Minibinder variants against an RNase H type-1 domain-containing protein

Target, an RNase H type-1 domain-containing protein from Falseniella ignava: MIQIYTDAAYHPVQKTAGIGIVIDGAQRYQYQYYLTDVDDNHQTEFAAAIIAMHHLKGIASPIELIQYQSDSQIVIDSIHKRYAKKERYERLLENLLRYIDAYSLFFAKWVSERDNRYADQLARQALHQAKEAIPIDQLCLRFDCDQN

Starting binder: QELDEERLLAYLRASKAYIQAFLNGKEDDEDFEERMREAIRAAAYLLRRARRSDSEEGRLKRRIFIQLYAFLRSERAEREEKRERKRKEREQQ

Backbone model:
């Protein structure tokens, strides 16, 4: 079983976000990213999930049980329903689901901020360090997330 | 062997929405407990059958069923802990 935790630390004035990711299985992997030109906090939470799933391709086989965890209710609900109300999240969800559908045993679970604290710490550190910025409109170029 | 996989996938597909709703805290009912018990029994059954094979396919199936069995037991136990905590909190009010 592989457990994934993601979080985003959004700066509403600067329109930037830090991304924190933990992938925990036979080994523990941690990732941090810094995004710019973001529109809102929900967009950054979808981006965190997409980036995590990109890294997972090099870690997990399609038959491994994956538990994805986030404190973003909109991301968890959108995965569950396979639908997002707002058009701006629809494309992000499509890309996320394309990754998810590669796994036979994928489960998404909402967790409290307390239970997501390490991913939150990574995200806040990334926001503070503000290094190697990735504009949000280059997300799929950088992480190959619209590739089929 | 394919029939067993098809039965597991069909069972998981039918149960997935209820498991996701429980994991999201949206659906907490007696139907979930029954489905969890049935899923645990199915995984244990498929695991016992897979143990009799030394093939690469048999080893792969054992990995899948061990993970599913452990996951379902863990989620059921976590749900029981959460219910007990809420019950104690209500008694303190």

None of these binders was made or assayed; all structures and binding effects are computed predictions.

1. Binder Gln20 to Met and Gln67 to Tyr were predicted to bind worse than the starting design. Gln20, in helix 1, had rested against target His80 and Phe107, while Gln67, in helix 3, had hydrogen-bonded to the backbone of target Met1 and Leu65. The variant could not be placed reliably on the target. Both changes removed an amide, and a bulky ring may have been a poor substitute so close to the target backbone.

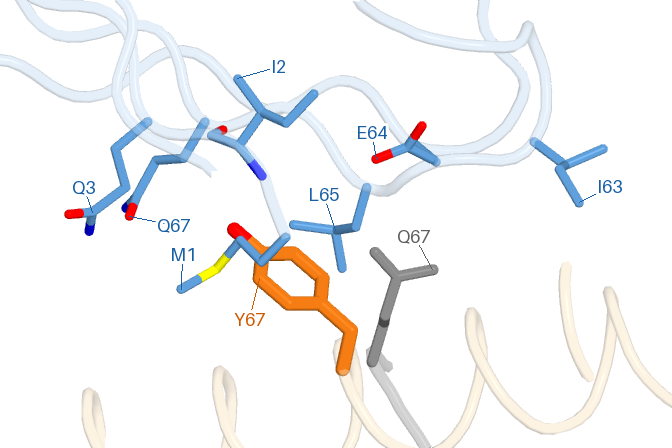
Gln67 to Tyr, overlaid on the earlier design's pose near target Met1, Leu65 and Gln67, with the old side chain gray, the new one orange and target residues blue. Here and below, any dashes link polar atoms that lie close in one sampled model; the description keeps to bonds found in a majority of the models.

2. With binder Gln20 to Ile and Lys26 to Tyr, predicted recognition of the target was poorer than in the working design, still the starting sequence. Again no dependable pose emerged. Lys26 lay in a loop without lasting target contact, so suspicion fell on position 20, where a purely hydrophobic side chain may not have suited the polar ring of target His80.

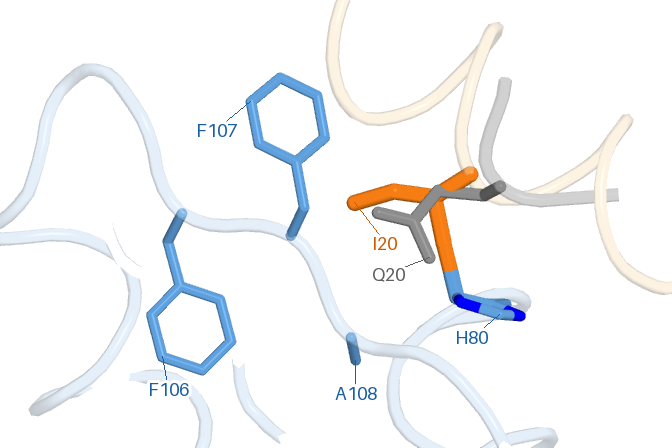
Gln20 to Ile, with target His80, Phe106, Phe107 and Ala108.

3. For binder Leu9 to Lys and Ser15 to Leu, predicted affinity showed a large improvement, and both changes were kept. Neither helix 1 position held a steady target contact before or after. Elsewhere, binder Arg63 came to rest on target Ile63, and binder Gln67 met target Glu64 but lost its bond to the Met1 backbone. Leucine favors helices more than serine does and may have steadied helix 1, but the contacts did not explain so large a gain.

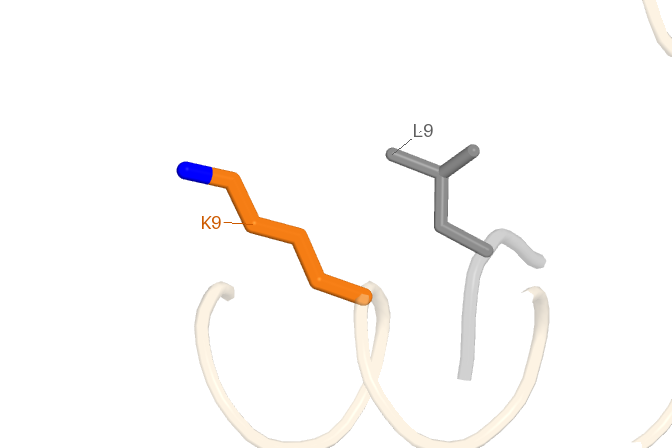
Leu9 to Lys, with no target residue near enough to be shown.

4. The variant with binder Arg63 to Lys and Glu75 to Ala was dropped, as it was expected to bind far worse. In helix 3, Arg63 had lain against target Ile63, and Glu75 had made a hydrogen bond to target Gln67 and a salt bridge to target Lys109. The model found no reliable binding position. Alanine could supply neither polar interaction, a plausible cause, although the change at position 63 may have contributed.

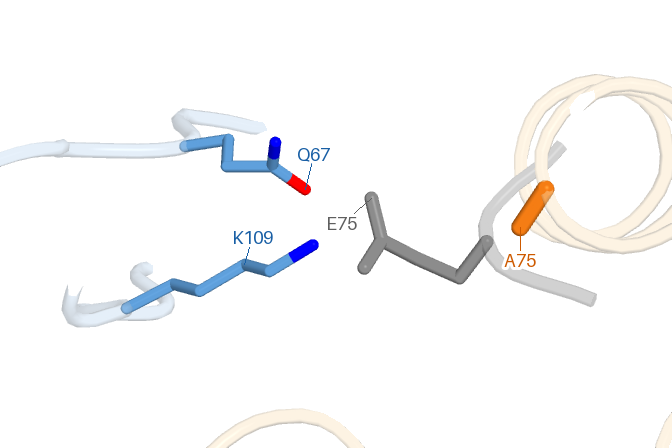
Glu75 to Ala, with target Gln67 and Lys109.

5. Binder Lys16 to Ala and Asn24 to Ser were predicted to bind better and entered the working design. Ala16 gave up the lysine's hydrogen bond to the backbone of target Ser104 but stayed against target Leu105 and Phe107. Asn24 had grazed several target residues, whereas Ser24 brushed only His80. Binder Leu12 gained contact with target Ser104 and Leu105, and binder Arg13 bonded to the backbone of target Asp101, while some helix 3 contacts were lost. The smaller side chains may have let helix 1 settle more snugly.

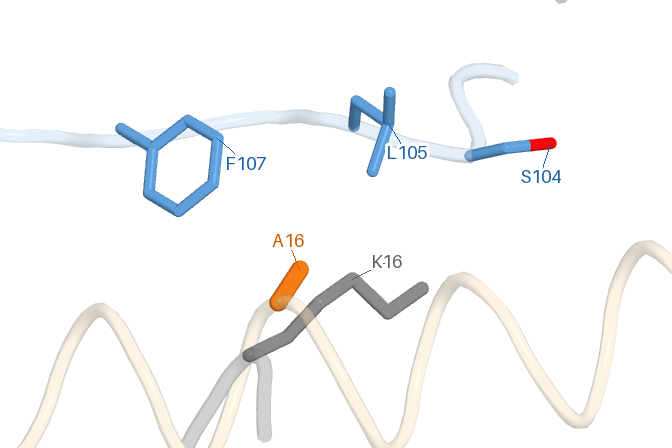
Lys16 to Ala, with target Ser104, Leu105 and Phe107.

6. With binder Ala16 to Gly and Ser24 to Glu, modelled recognition was far poorer than in the working design. Gly16 only skimmed target Leu105 and Phe107, and Glu24 remained at the fringe of target His80. Binder Gln20 lost its contact with His80 and its hydrogen bond to the backbone of target Ala108. Glycine probably removed useful hydrophobic contact and loosened the helix, though the added charge at position 24 was not ruled out.

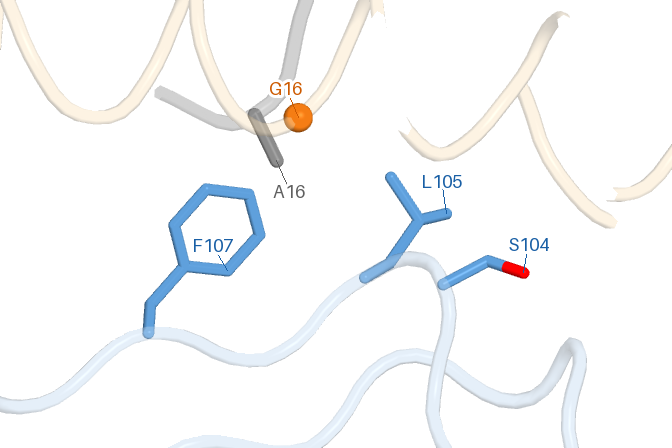
Ala16 to Gly, with target Ser104, Leu105 and Phe107.

7. For binder Arg13 to Glu, Phe71 to Val and Glu75 to Asp, predicted affinity fell steeply, and no trustworthy pose remained. Phe71 had covered target Met1, Leu65, Gln67 and Phe107, a surface that valine was probably too small to span. Glu13 placed an acid where arginine had donated a hydrogen bond to the backbone of target Asp101, and Asp75 had less reach toward target Lys109. Any of these could have been responsible.

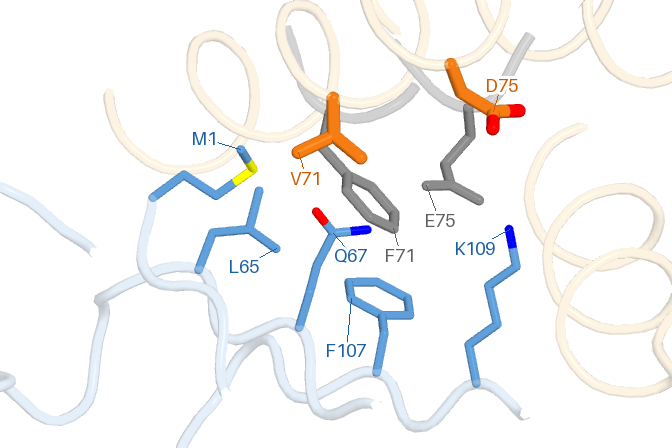
Phe71 to Val and Glu75 to Asp, with target Met1, Leu65, Gln67, Phe107 and Lys109.

8. The variant with binder Gln67 to Asn and Glu75 to Asp was discarded, with far weaker binding expected. It too lacked a reliable pose. Each change kept the functional group but shortened the side chain by one carbon. This suggested that reach mattered, either from position 67 to the backbone of target Met1 and Leu65, or from position 75 to the target's Gln67 and Lys109.

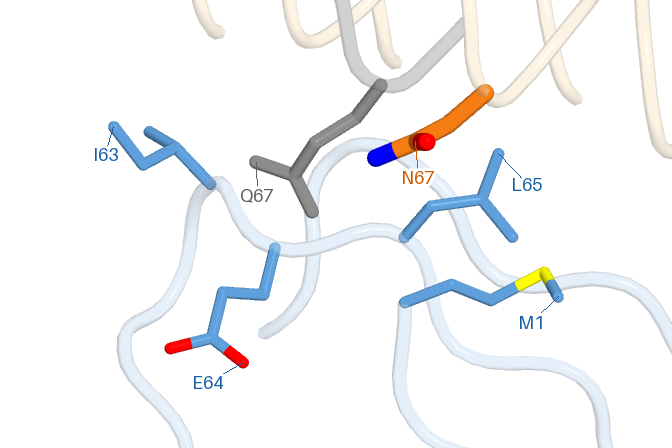
Gln67 to Asn, with target Met1, Ile63, Glu64 and Leu65.

9. Binder Arg13 to Lys, Ser53 to Gly and Glu80 to Arg were predicted to bind better, and all were carried forward. Lys13 kept the hydrogen bond to the backbone of target Asp101 and also lay against that residue. Gly53, in a loop, and Arg80, in helix 3, had no regular target contact. Binder Gln67 settled against target Met1 but lost its bond to Leu65, and binder Phe71 and Glu75 parted from the target's Gln67. The fit of Lys13 beside an acidic residue may have helped, but it was not tested alone.

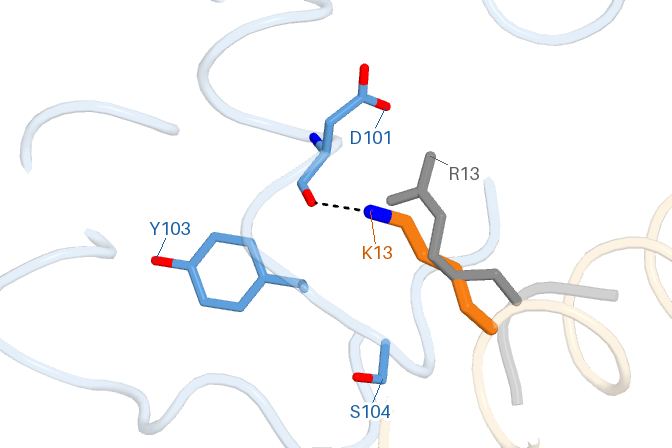
Arg13 to Lys, with target Asp101, Tyr103 and Ser104.

10. With binder Ala43 to Val and Gln67 to Glu, predicted recognition was poorer than in the working design. Position 43, in helix 2, stayed clear of the target. Glu67 still bonded to the backbone of target Met1 but no longer nestled against it. Binder Ile64 left target Ile63, and binder Gln20 lost its bond to target Ala108. A negative charge may have been unwelcome near target Glu64, and a few new contacts elsewhere apparently did not compensate.

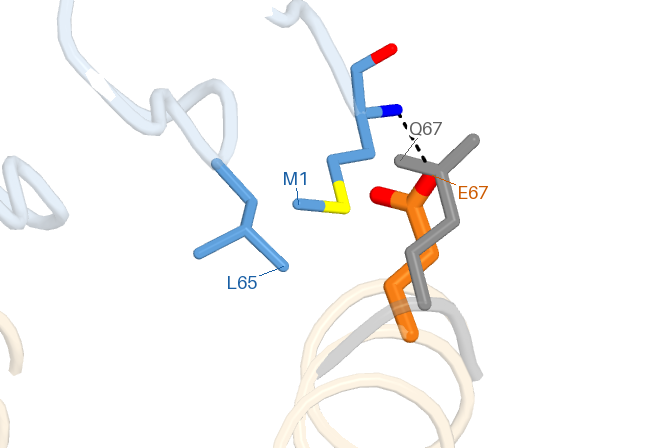
Gln67 to Glu, with target Met1 and Leu65.

11. For binder Glu6 to Arg and Gly25 to His, computed affinity declined. Neither position engaged the target consistently before or after, and binder Gln67 merely shifted its packing from target Met1 to Leu65. The contacts offered little explanation. Gly25 lay in the loop after helix 1, which may have needed a backbone shape that glycine adopts easily.

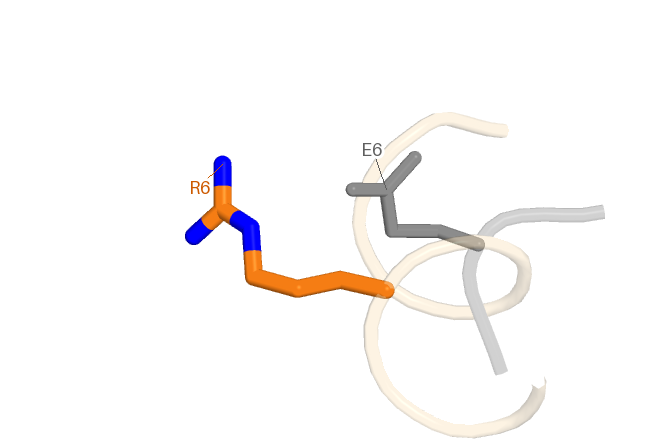
Glu6 to Arg, with no target residue within drawing range.

12. The variant with binder Leu12 to Asp, Leu60 to Asn and Glu78 to Lys was dropped, being expected to bind far worse. Leu12 had covered target Ile63, Ser104 and Leu105, and Asp12 held none of them. Asn60 only brushed Ile63, and Lys78 lost the salt bridge to target Lys109. Binder Lys13 and Ala16 also came away from target Asp101 and Leu105, respectively. A charge facing the hydrophobic patch probably unseated this part of helix 1, and the charge reversal may have added to the loss.

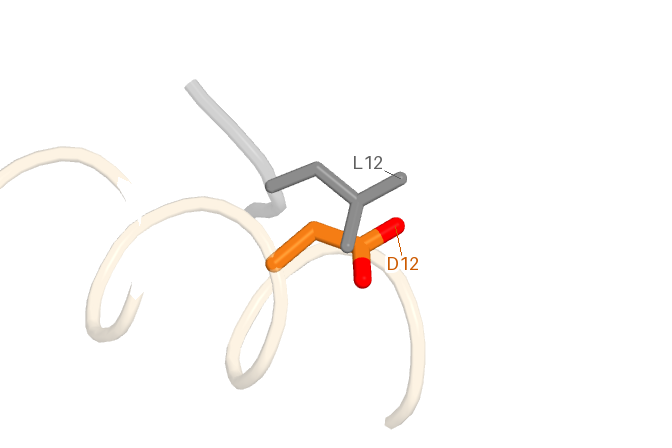
Leu12 to Asp, with the old binder overlaid on the new pose and no target residue close enough to appear.

13. Binder Tyr45 to Arg and Lys88 to Arg were predicted to bind worse. These positions, in helices 2 and 3, had no sustained target contact in either form. Binder Lys13 gained contact with target Ser104, while binder Gln67 stopped resting on target Met1. These small shifts did not clearly account for the decline.

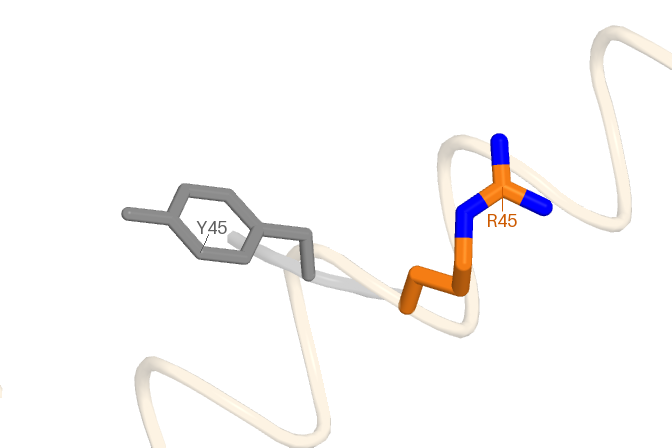
Tyr45 to Arg, with no target residue nearby to draw.

14. With binder Gln67 to Glu and Arg79 to Tyr, modelled recognition was far poorer than in the working design. As in variant 10, Glu67 kept the backbone bond to target Met1 without lying against it, and binder Ile64 lost target Ile63. Binder Phe71 and Glu75 regained the target's Gln67. The repeated pattern pointed to the acid at position 67, but did not explain the larger loss here, since position 79 stayed off the target.

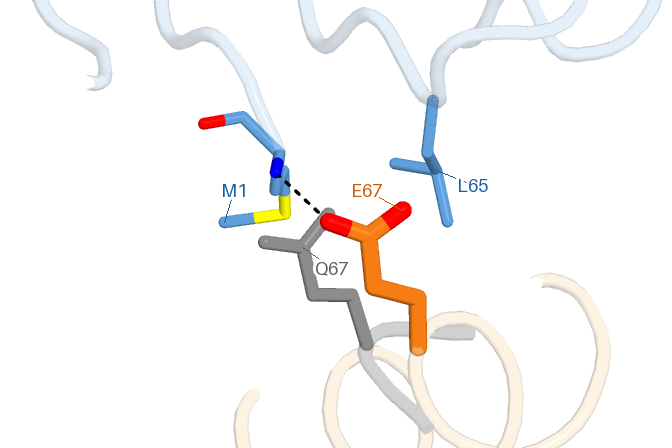
Gln67 to Glu, shown beside target Met1 and Leu65.

15. For binder Lys9 to Tyr and Leu60 to Asn, predicted affinity was about level with the working design, which was retained. Lys9 by now lay against target Ile63, and Tyr9 did the same. Asn60 lost the leucine's contact with Ile63, while binder Ser24 moved onto target His80. Leu60 therefore seemed dispensable, unless the tyrosine offset its loss, which made Asp12 and Lys78 the likelier causes in variant 12.

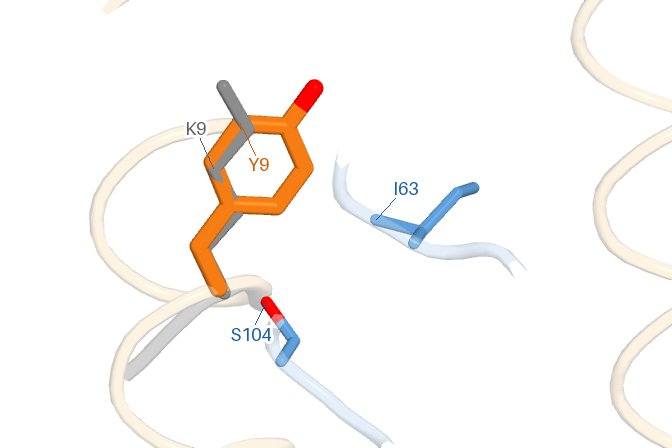
Lys9 to Tyr, with target Ile63 and Ser104.

16. The variant with binder Ala16 to Trp and Ile64 to Asn was set aside, with far weaker binding expected. The binder shifted on the target. Trp16 kept target Phe107 and bonded to the Ala108 backbone but left Leu105. Asn64 traded hydrophobic contact with target Ile63 for a bond to its backbone and contact with Leu65. Binder Leu12 lost target Ser104 and Leu105, and binder Lys13 lost its bond to target Asp101. The large indole may have pushed helix 1 out of place.

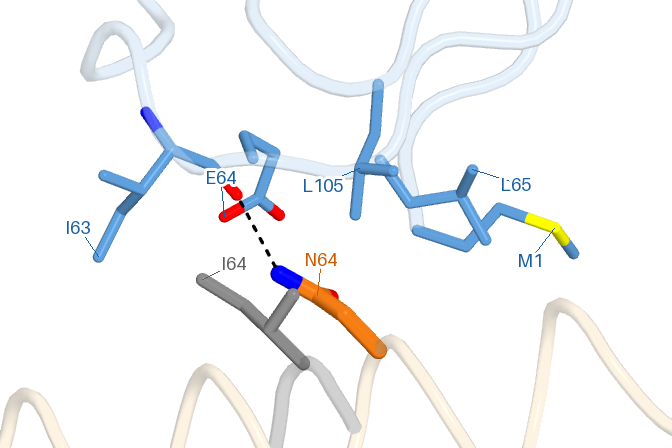
Ile64 to Asn, with target Met1, Ile63, Glu64, Leu65 and Leu105.

17. Binder Ile40 to Leu, Arg51 to Gln and Arg85 to Glu made little difference to predicted binding and were not kept. Positions 40 and 51, in helix 2, and 85, in helix 3, formed no lasting target contacts before or after, consistent with their tolerating these substitutions.

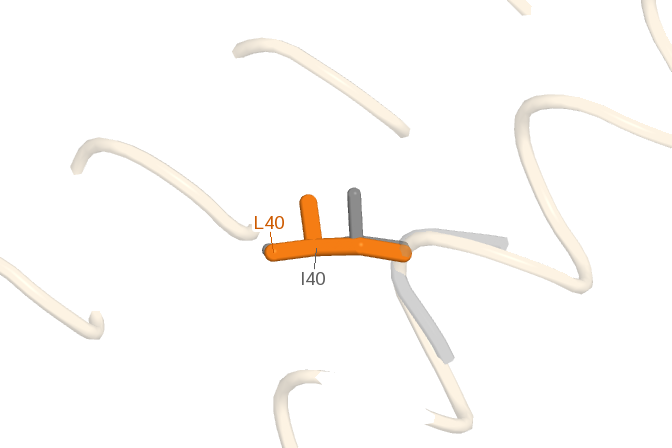
Ile40 to Leu, with no target residue close enough to be drawn.

The best design was variant 9, which had a confidently modelled interface and was predicted to bind far better than the start. It carried Leu9 to Lys, Arg13 to Lys, Ser15 to Leu, Lys16 to Ala, Asn24 to Ser, Ser53 to Gly and Glu80 to Arg.

Final binder: QELDEERLKAYLKALAAYIQAFLSGKEDDEDFEERMREAIRAAAYLLRRARRGDSEEGRLKRRIFIQLYAFLRSERAERREKRERKRKEREQQ

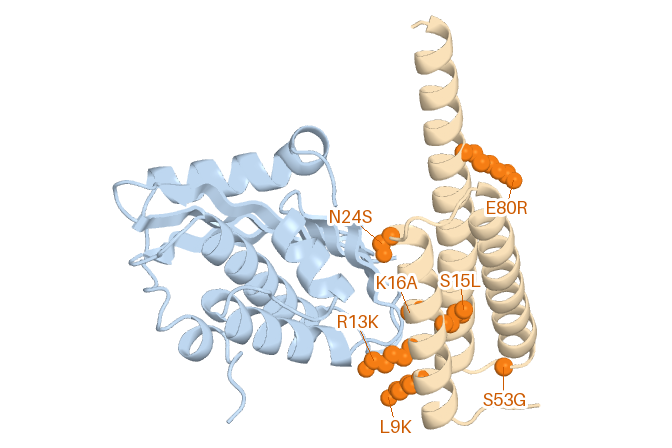
The whole final complex, with the target pale blue, the binder pale orange and side chains that differ from the start as orange spheres.

Overall, the predictions favored a binder that covered the hydrophobic surface around target Ile63, Leu65, Leu105 and Phe107 with helices 1 and 3. Binder Leu12, Ile19, Ile64 and Phe71 supplied nonpolar side chains for it. Position 16 did best with alanine, which apparently gave contact without crowding, while binder positions 9 and 60 seemed more forgiving.

Around that surface, the predictions favored long polar side chains. Binder Lys13 reached the backbone of target Asp101, Gln20 bonded to target His80 and the Ala108 backbone, and Gln67 bonded to the backbone of target Met1. Binder Arg63 paired with target Glu64, and binder Glu75 and Glu78 with target Lys109.

The predictions argued against acids at binder positions 12, 13 and 67, glycine or tryptophan at 16, hydrophobic replacements at 20, asparagine at 64, tyrosine at 67, shorter side chains at 67, 71 and 75, and lysine at 78. Because every variant combined changes, these preferences remained inferences. Changes away from the interface also shifted predicted binding in both directions, so such positions could not be assumed neutral.